The target is Doc (death on curing), the toxin of a toxin–antitoxin pair, here from Bacillales. The site is a mostly helical surface, where nonpolar and aromatic side chains such as Tyr13, Val17, Phe86, Ile87 and Tyr90 lie among charged ones.

Target sequence: MATKYLTAEEVIYLNAVQVKKFSPGETIEVLYPNLLDIALSRPKQSVMGEDAYKSIYSKSAALYQSIAQNHCFASANKRTSNLVTFIFLYKNGYELMTSNREMVDFTLKIVQHDVNLDEISDWLKRNLSQFH

The starting design is a 65-residue minibinder with four helices: MSEELKELEELAEELVDALESGGEEARKELVEFAKRILGEPFAKKVEKYSDEQLKAFADFVLDLR

In silico complex, binder last:
């Protein structure tokens, strides 16, 4: 089954939802549209005709890391990375089964470069539940 | 601010306001959210959610749960 991906417009909308809910009065702005495009393209990357990220959890790890670290939005980058990751997995038939606190703590590790992509992928894999 | 960004900001505000109000307005906006982000088949499921399911979905949209 083909992987379903998010568009820039969808991710900007998700950022706007986070800003309006949690940071009313902060600017809704895409500071670096190129970095957003790179983040959204990363899970789709291929090398010599094969996906660079072969699993849903490695694709989601690539997206999660990129949004969390690229700071492409004026605000709510960490919250946006969390929601984007949940939505990406949900579109593809998976639910991330973490508490909000667990995800916030893990996102901080990503931002601090305390975990690498493989470690992010493993963490997601341990916390996914497939639904139909 | 571009017209596209302003439109997305207005949609986000409408969703957040509706979810805080609850009831039929929240259901309508959650269905539109699902259609926009998750696709029409999922939106049709959300239309049929019980109040409990709808609350769980709203928490997912706003609180990442």

Every structure and outcome here comes from prediction, and no binding has been measured. Each trial makes swaps in the working design, the best binder so far, and is judged against it.

## Trial 1

The Leu15→Arg/Phe33→Leu/Lys45→Ile variant is predicted to bind much more weakly. It has no reliable placement on the target, so only the old contacts can guide us. Binder Leu15, in helix 1, rests on target Val17, and Phe33, in helix 2, meets target Tyr13, Leu14 and Ile87. Lys45 has no stable partner. Adding charge and removing bulk at these largely nonpolar contacts could both be costly.

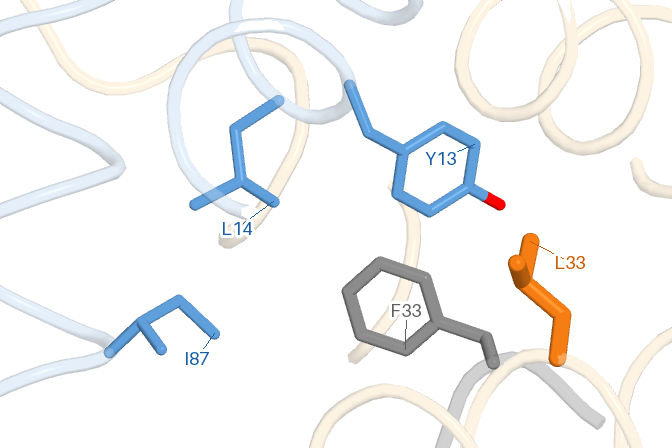
Phe33→Leu overlaid on the earlier pose near Tyr13, Leu14 and Ile87, with the old side chain gray, the new one orange and target residues blue. Here and below, any dashes link polar atoms that lie close in one sampled model; the text counts only contacts that most of the models share.

## Trial 2

Introduced into the working design, Phe33→Leu/Arg65→Ser greatly loosens predicted binding. Again the model cannot settle on a complex. The binder's terminal Arg65 only grazes target Asn100 and Arg101, so suspicion falls on the loss of the Phe33 ring, though neither swap is tested alone.

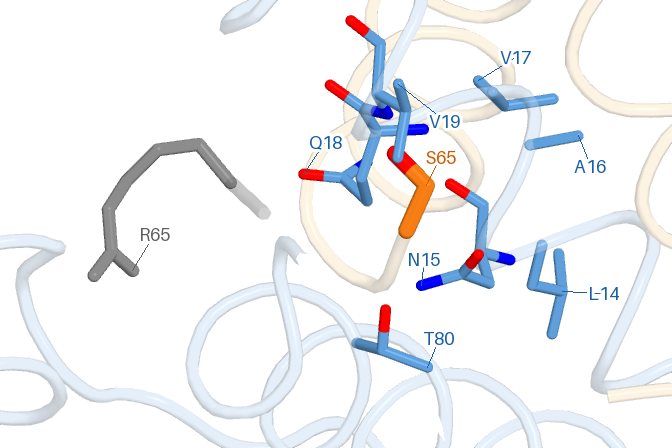
Arg65→Ser overlaid on the earlier pose, with target Leu14 through Val19 and Thr80.

## Trial 3

With Ala12→Asn/Phe42→Pro/Arg65→Lys, the design is expected to be a far weaker binder. Its position on the target becomes uncertain. Asparagine brings a polar group where binder Ala12 fits against target Tyr13, Ala16 and Val17. Proline removes a ring from target Tyr90 and may distort helix 3, while lysine preserves the charge at 65.

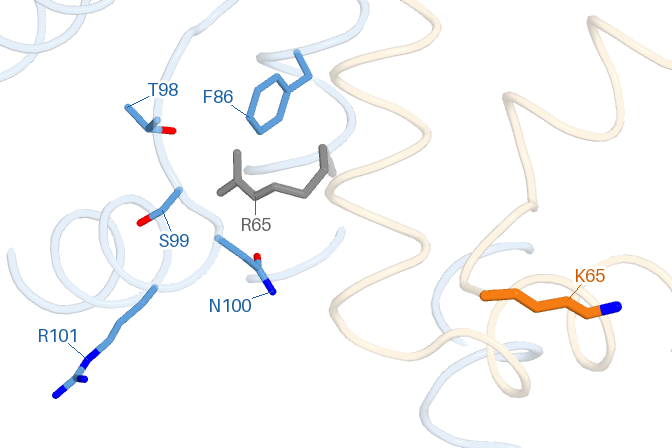
Arg65→Lys overlaid on the earlier pose near target Phe86, Asn100 and Arg101.

## Trial 4

The Val16→Ser/Arg65→Asp variant binds far worse in the model. Binder Val16, in helix 1, lies against target Lys20 and Lys21, whereas serine reaches only Lys20. Asp65 gains a salt bridge to target Arg79, and binder Asp63 a backbone hydrogen bond to target Asn100. These gains may fail to offset lost packing on the lysines' hydrocarbon stems.

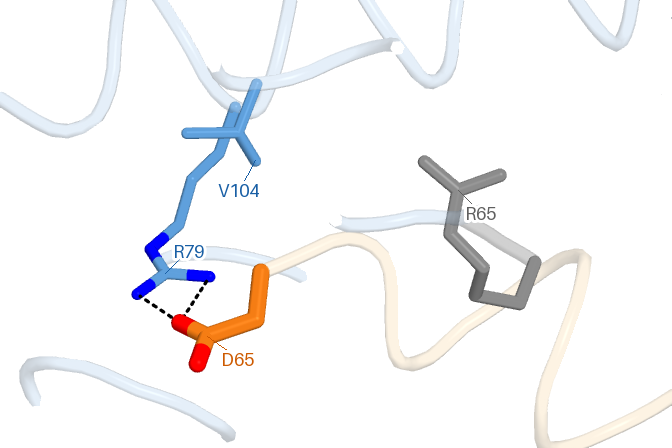
Arg65→Asp near target Arg79 and Val104, with the old binder overlaid on the new pose.

## Trial 5

Built into the working design, Ala12→Phe/Leu64→Thr sharply weakens predicted binding. No dependable complex emerges. A phenyl ring probably crowds the space that alanine fills, and threonine offers less nonpolar surface where the binder's tail residue Leu64 meets target Asn82 and Phe86.

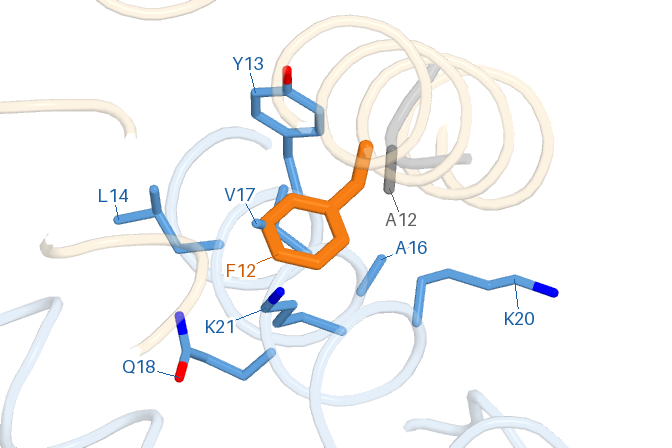
Ala12→Phe overlaid on the earlier pose near target Tyr13, Ala16 and Val17.

## Trial 6

Swapping in Ile37→Val/Phe60→Ser yields a stronger predicted binder. In helix 2, Val37 keeps isoleucine's contacts with target Tyr13 and Ile87 and its backbone hydrogen bond to Lys91, but exchanges Glu10 for Leu14, a better match for a nonpolar side chain. In helix 4, Ser60 retains target Phe86 and gives up Tyr90. Smaller side chains may let the helices seat better, though the credit cannot be divided. Both swaps enter the working design.

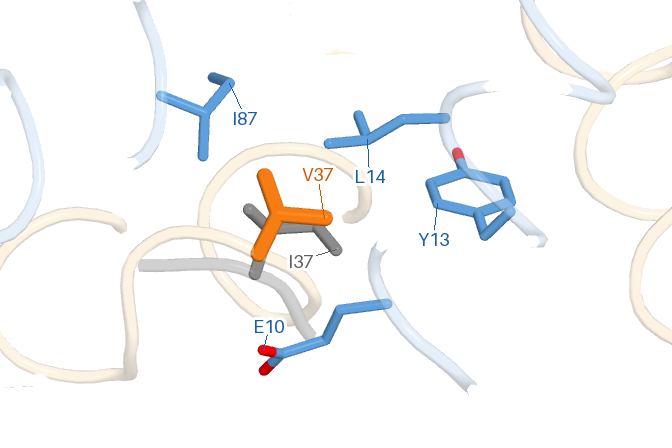
Ile37→Val among target Glu10, Tyr13, Leu14 and Ile87.

## Trial 7

The Phe33→Asp/Lys45→Ile/Asp63→Asn variant is computed to bind far less well. The model cannot place it reliably. Aspartate at 33 would bury a charge against target Tyr13, Leu14 and Ile87. Binder Asp63 now forms a salt bridge with target Lys21, which neutral asparagine cannot do, while Lys45 merely brushes target His132.

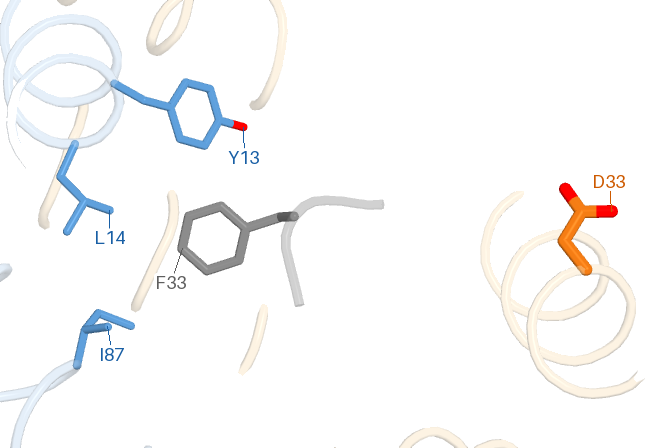
Phe33→Asp overlaid on the earlier pose near target Tyr13, Leu14 and Ile87.

## Trial 8

In the working design, Leu5→Arg/Val16→Leu/Phe33→Met greatly reduces predicted affinity. Binder position 5, early in helix 1, moves from target Ile28 to Glu29, and Leu16 keeps both lysine contacts. Met33 holds only target Tyr13, losing Leu14 and Ile87. Binder Ala12 also leaves target Tyr13, and Leu15 leaves Val17, suggesting a general loosening of the nonpolar core.

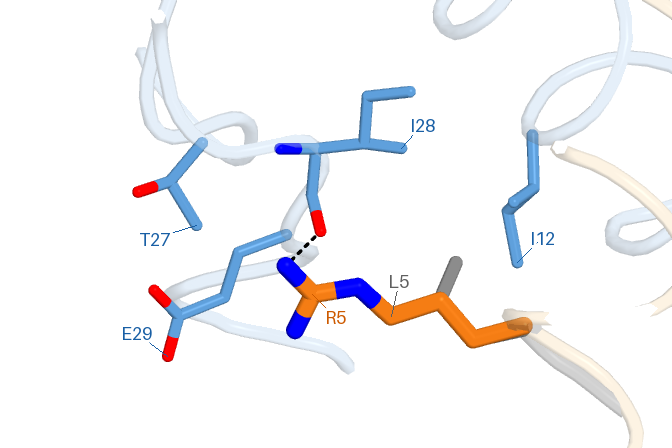
Leu5→Arg near target Ile12, Ile28 and Glu29.

## Trial 9

With Arg36→Ser/Asp63→Ser, the design becomes a much weaker predicted binder. Its docking is unresolved. Binder Arg36, in helix 2, lies against target Tyr13, and serine is probably too short to cover that ring. The other swap removes the charge that pairs with target Lys21.

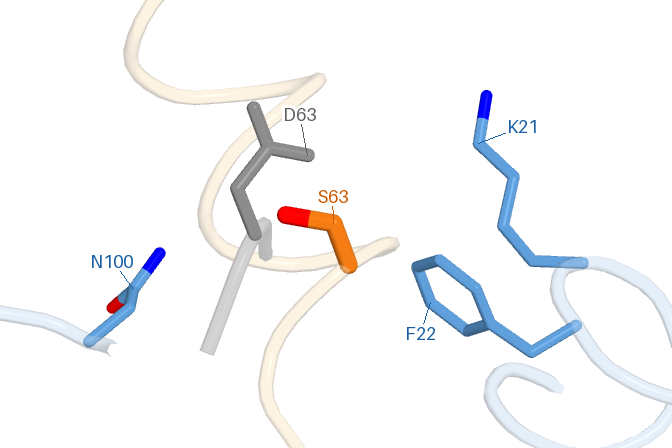
Asp63→Ser near target Lys21, Phe22 and Asn100.

## Trial 10

The Val16→Ala/Leu38→Ser/Asp63→Ser variant is expected to bind much worse. Binder Ala16 loses target Lys21. Leu38, in helix 2, sits against target Ile87, Tyr90 and Lys91, but serine only skims the last two. Ser63 trades its old partners for a backbone hydrogen bond to target Arg79. Despite new contacts elsewhere, thinner packing at 16 and 38 plausibly contributes to the loss.

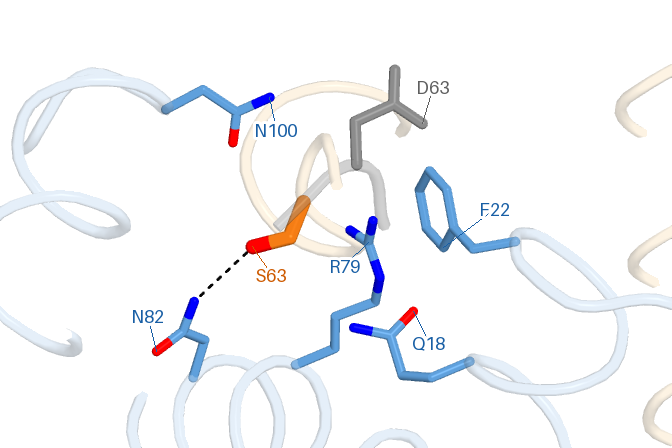
Asp63→Ser near target Phe22, Arg79 and Asn100, with the old binder overlaid on the new pose.

## Trial 11

Added to the working design, Leu8→Met/Leu62→Ala loosens modelled binding. In helix 1, Met8 keeps target Glu9 and Ile12 and adds Tyr13. In helix 4, Ala62 loses leucine's faint contacts with target Val17, Lys21 and Phe22. Binder Ala12 and Phe42 also slip from target Tyr13 and Tyr90, respectively, so one local gain may come at the expense of the wider fit.

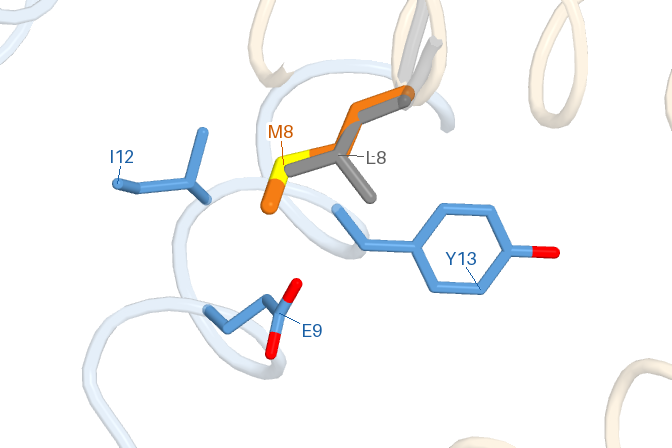
Leu8→Met beside target Glu9, Ile12 and Tyr13.

## Trial 12

Swapping in Ala12→Phe/Val37→Ile/Ser60→Phe gives a far weaker predicted binder. This is the starting design with a ring at 12, and it shifts on the target. Phe12 meets target Val17 and Lys21, leaving Tyr13 and Ala16. Ile37 keeps only target Ile87, Phe60 reaches target Asn100 and Met103, and binder Leu8 abandons target Glu9 and Ile12. The bulk at 12 probably displaces helix 1.

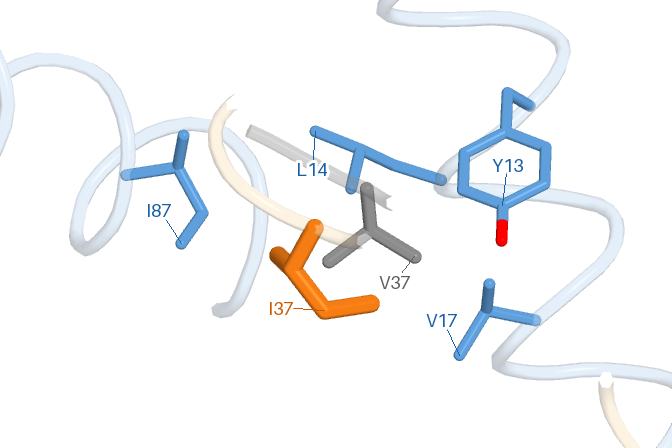
Val37→Ile near target Tyr13, Leu14, Val17 and Ile87, with the old binder overlaid on the new pose.

## Trial 13

The Leu8→Ala/Leu11→Val/Phe33→Met variant binds worse in the model. Binder Ala8 keeps target Ile12 but loses Glu9, Val11 stays on target Tyr13, and Leu5 leaves target Ile28. Met33 again misses target Leu14 and Ile87, suggesting that a flexible chain does not fill this space as a ring does.

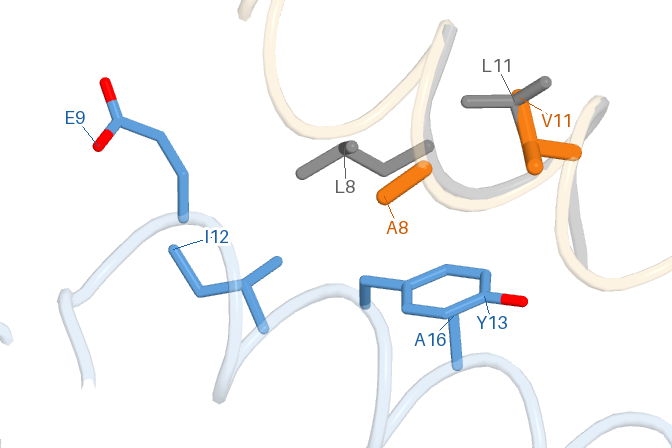
Leu8→Ala and Leu11→Val near target Glu9, Ile12, Tyr13 and Ala16.

## Trial 14

Placed in the working design, Glu9→Ile/Val16→Leu/Asp63→Glu markedly weakens predicted binding. No trustworthy pose results. Binder Glu9, in helix 1, touches target Ile28 and forms a salt bridge with Lys20, which isoleucine cannot. The other swaps lengthen side chains beside target Lys21, but the old contacts do not reveal the cause.

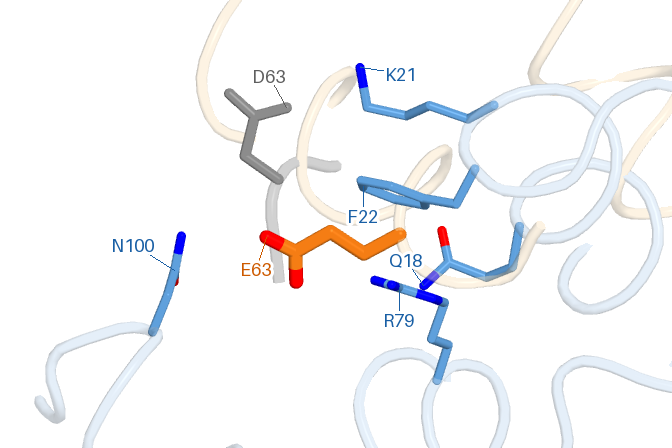
Asp63→Glu overlaid on the earlier pose near target Lys21, Phe22 and Asn100.

## Trial 15

With Arg36→Ile/Phe42→His, the design is expected to be a much weaker binder. Its placement is again uncertain. Isoleucine lacks arginine's reach and flat end group for covering target Tyr13. Histidine is smaller and more polar than Phe42, and may suit target Tyr90 and Phe131 less well.

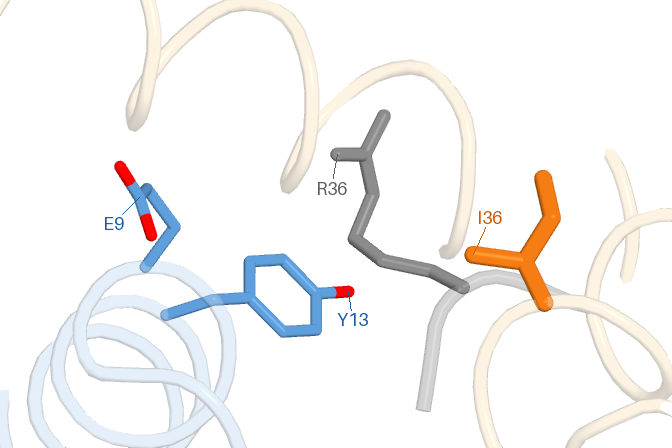
Arg36→Ile beside target Glu9 and Tyr13.

## Trial 16

The Glu9→Ala/Asp63→Gly/Leu64→Glu variant is predicted to bind better. Binder Leu64 had only loose contacts, whereas Glu64 lies against target Phe22 and Arg79, forming a salt bridge with Arg79 and a backbone hydrogen bond to Asn100. Binder Ser60 gains a hydrogen bond to target Glu95.

Ala9 and Gly63 touch the target only lightly and give up the salt bridges to its Lys20 and Lys21, so neither pairing is indispensable. Glycine's flexibility may help the tail position Glu64, though no swap is isolated. All three are carried forward.

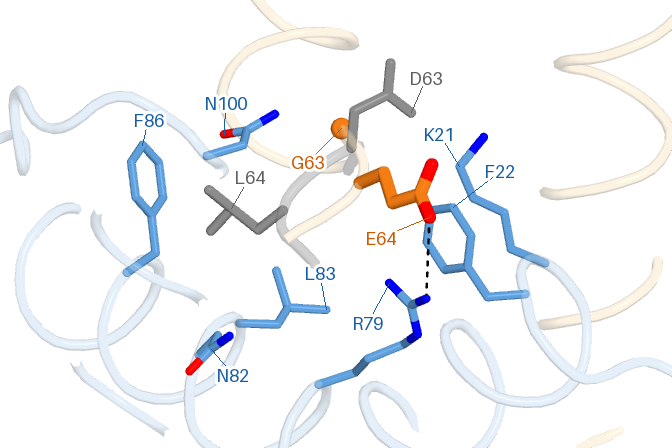
Leu64→Glu and Asp63→Gly near target Lys21, Phe22, Arg79 and Asn100.

## Trial 17

Introduced into the working design, Pro41→Glu/Phe42→Tyr/Ala58→Gly leaves predicted binding about the same. Binder positions 41 and 58 have no stable target contact before or after. Tyr42 keeps target Tyr90, hydrogen-bonds to its backbone, and adds Lys91 and Phe131. Losses elsewhere, including binder Val37 from target Leu14 and Ser60 from target Glu95, may cancel these gains. The swaps are not kept.

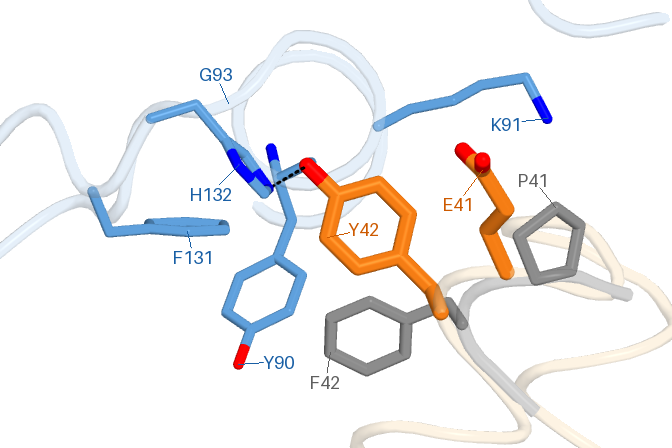
Phe42→Tyr and Pro41→Glu near target Tyr90, Lys91 and Phe131.

## What the target asks of a binder

The best design comes from trial 16 and carries Glu9→Ala/Ile37→Val/Phe60→Ser/Asp63→Gly/Leu64→Glu. It is predicted to bind far better than the start, with a confidently modelled interface.

Final sequence: MSEELKELAELAEELVDALESGGEEARKELVEFAKRVLGEPFAKKVEKYSDEQLKAFADSVLGER

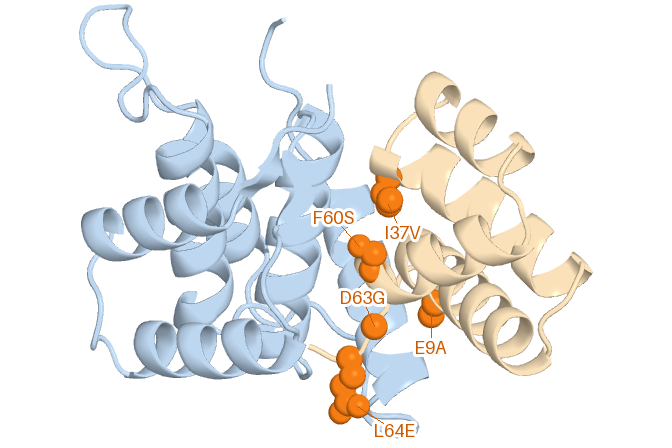
The final complex, with the target pale blue, the binder pale orange and side chains that differ from the start as orange spheres.

The predictions favor a closely fitted nonpolar core, although swaps always come in groups and each position's role is inferred. In binder helix 1, Leu8, Leu11, a small Ala12 and Leu15 cover target Ile12, Tyr13, Ala16 and Val17, while Val16 lies against Lys20 and Lys21. In helix 2, the Phe33 ring and compact Val37 meet target Tyr13, Leu14 and Ile87, the long Arg36 covers Tyr13, and Leu38 reaches Ile87, Tyr90 and Lys91. Phenylalanine or tyrosine at binder position 42 suits target Tyr90.

Toward the binder's tail, the predictions favor a small polar residue at 60, glycine at 63 and glutamate at 64 facing target Arg79. They disfavor bulk or polarity at 12, replacing Val16, Phe33 or Arg36 with the residues tried, and small polar side chains in place of core packing. A new salt bridge or hydrogen bond is not expected to rescue a design whose core has loosened.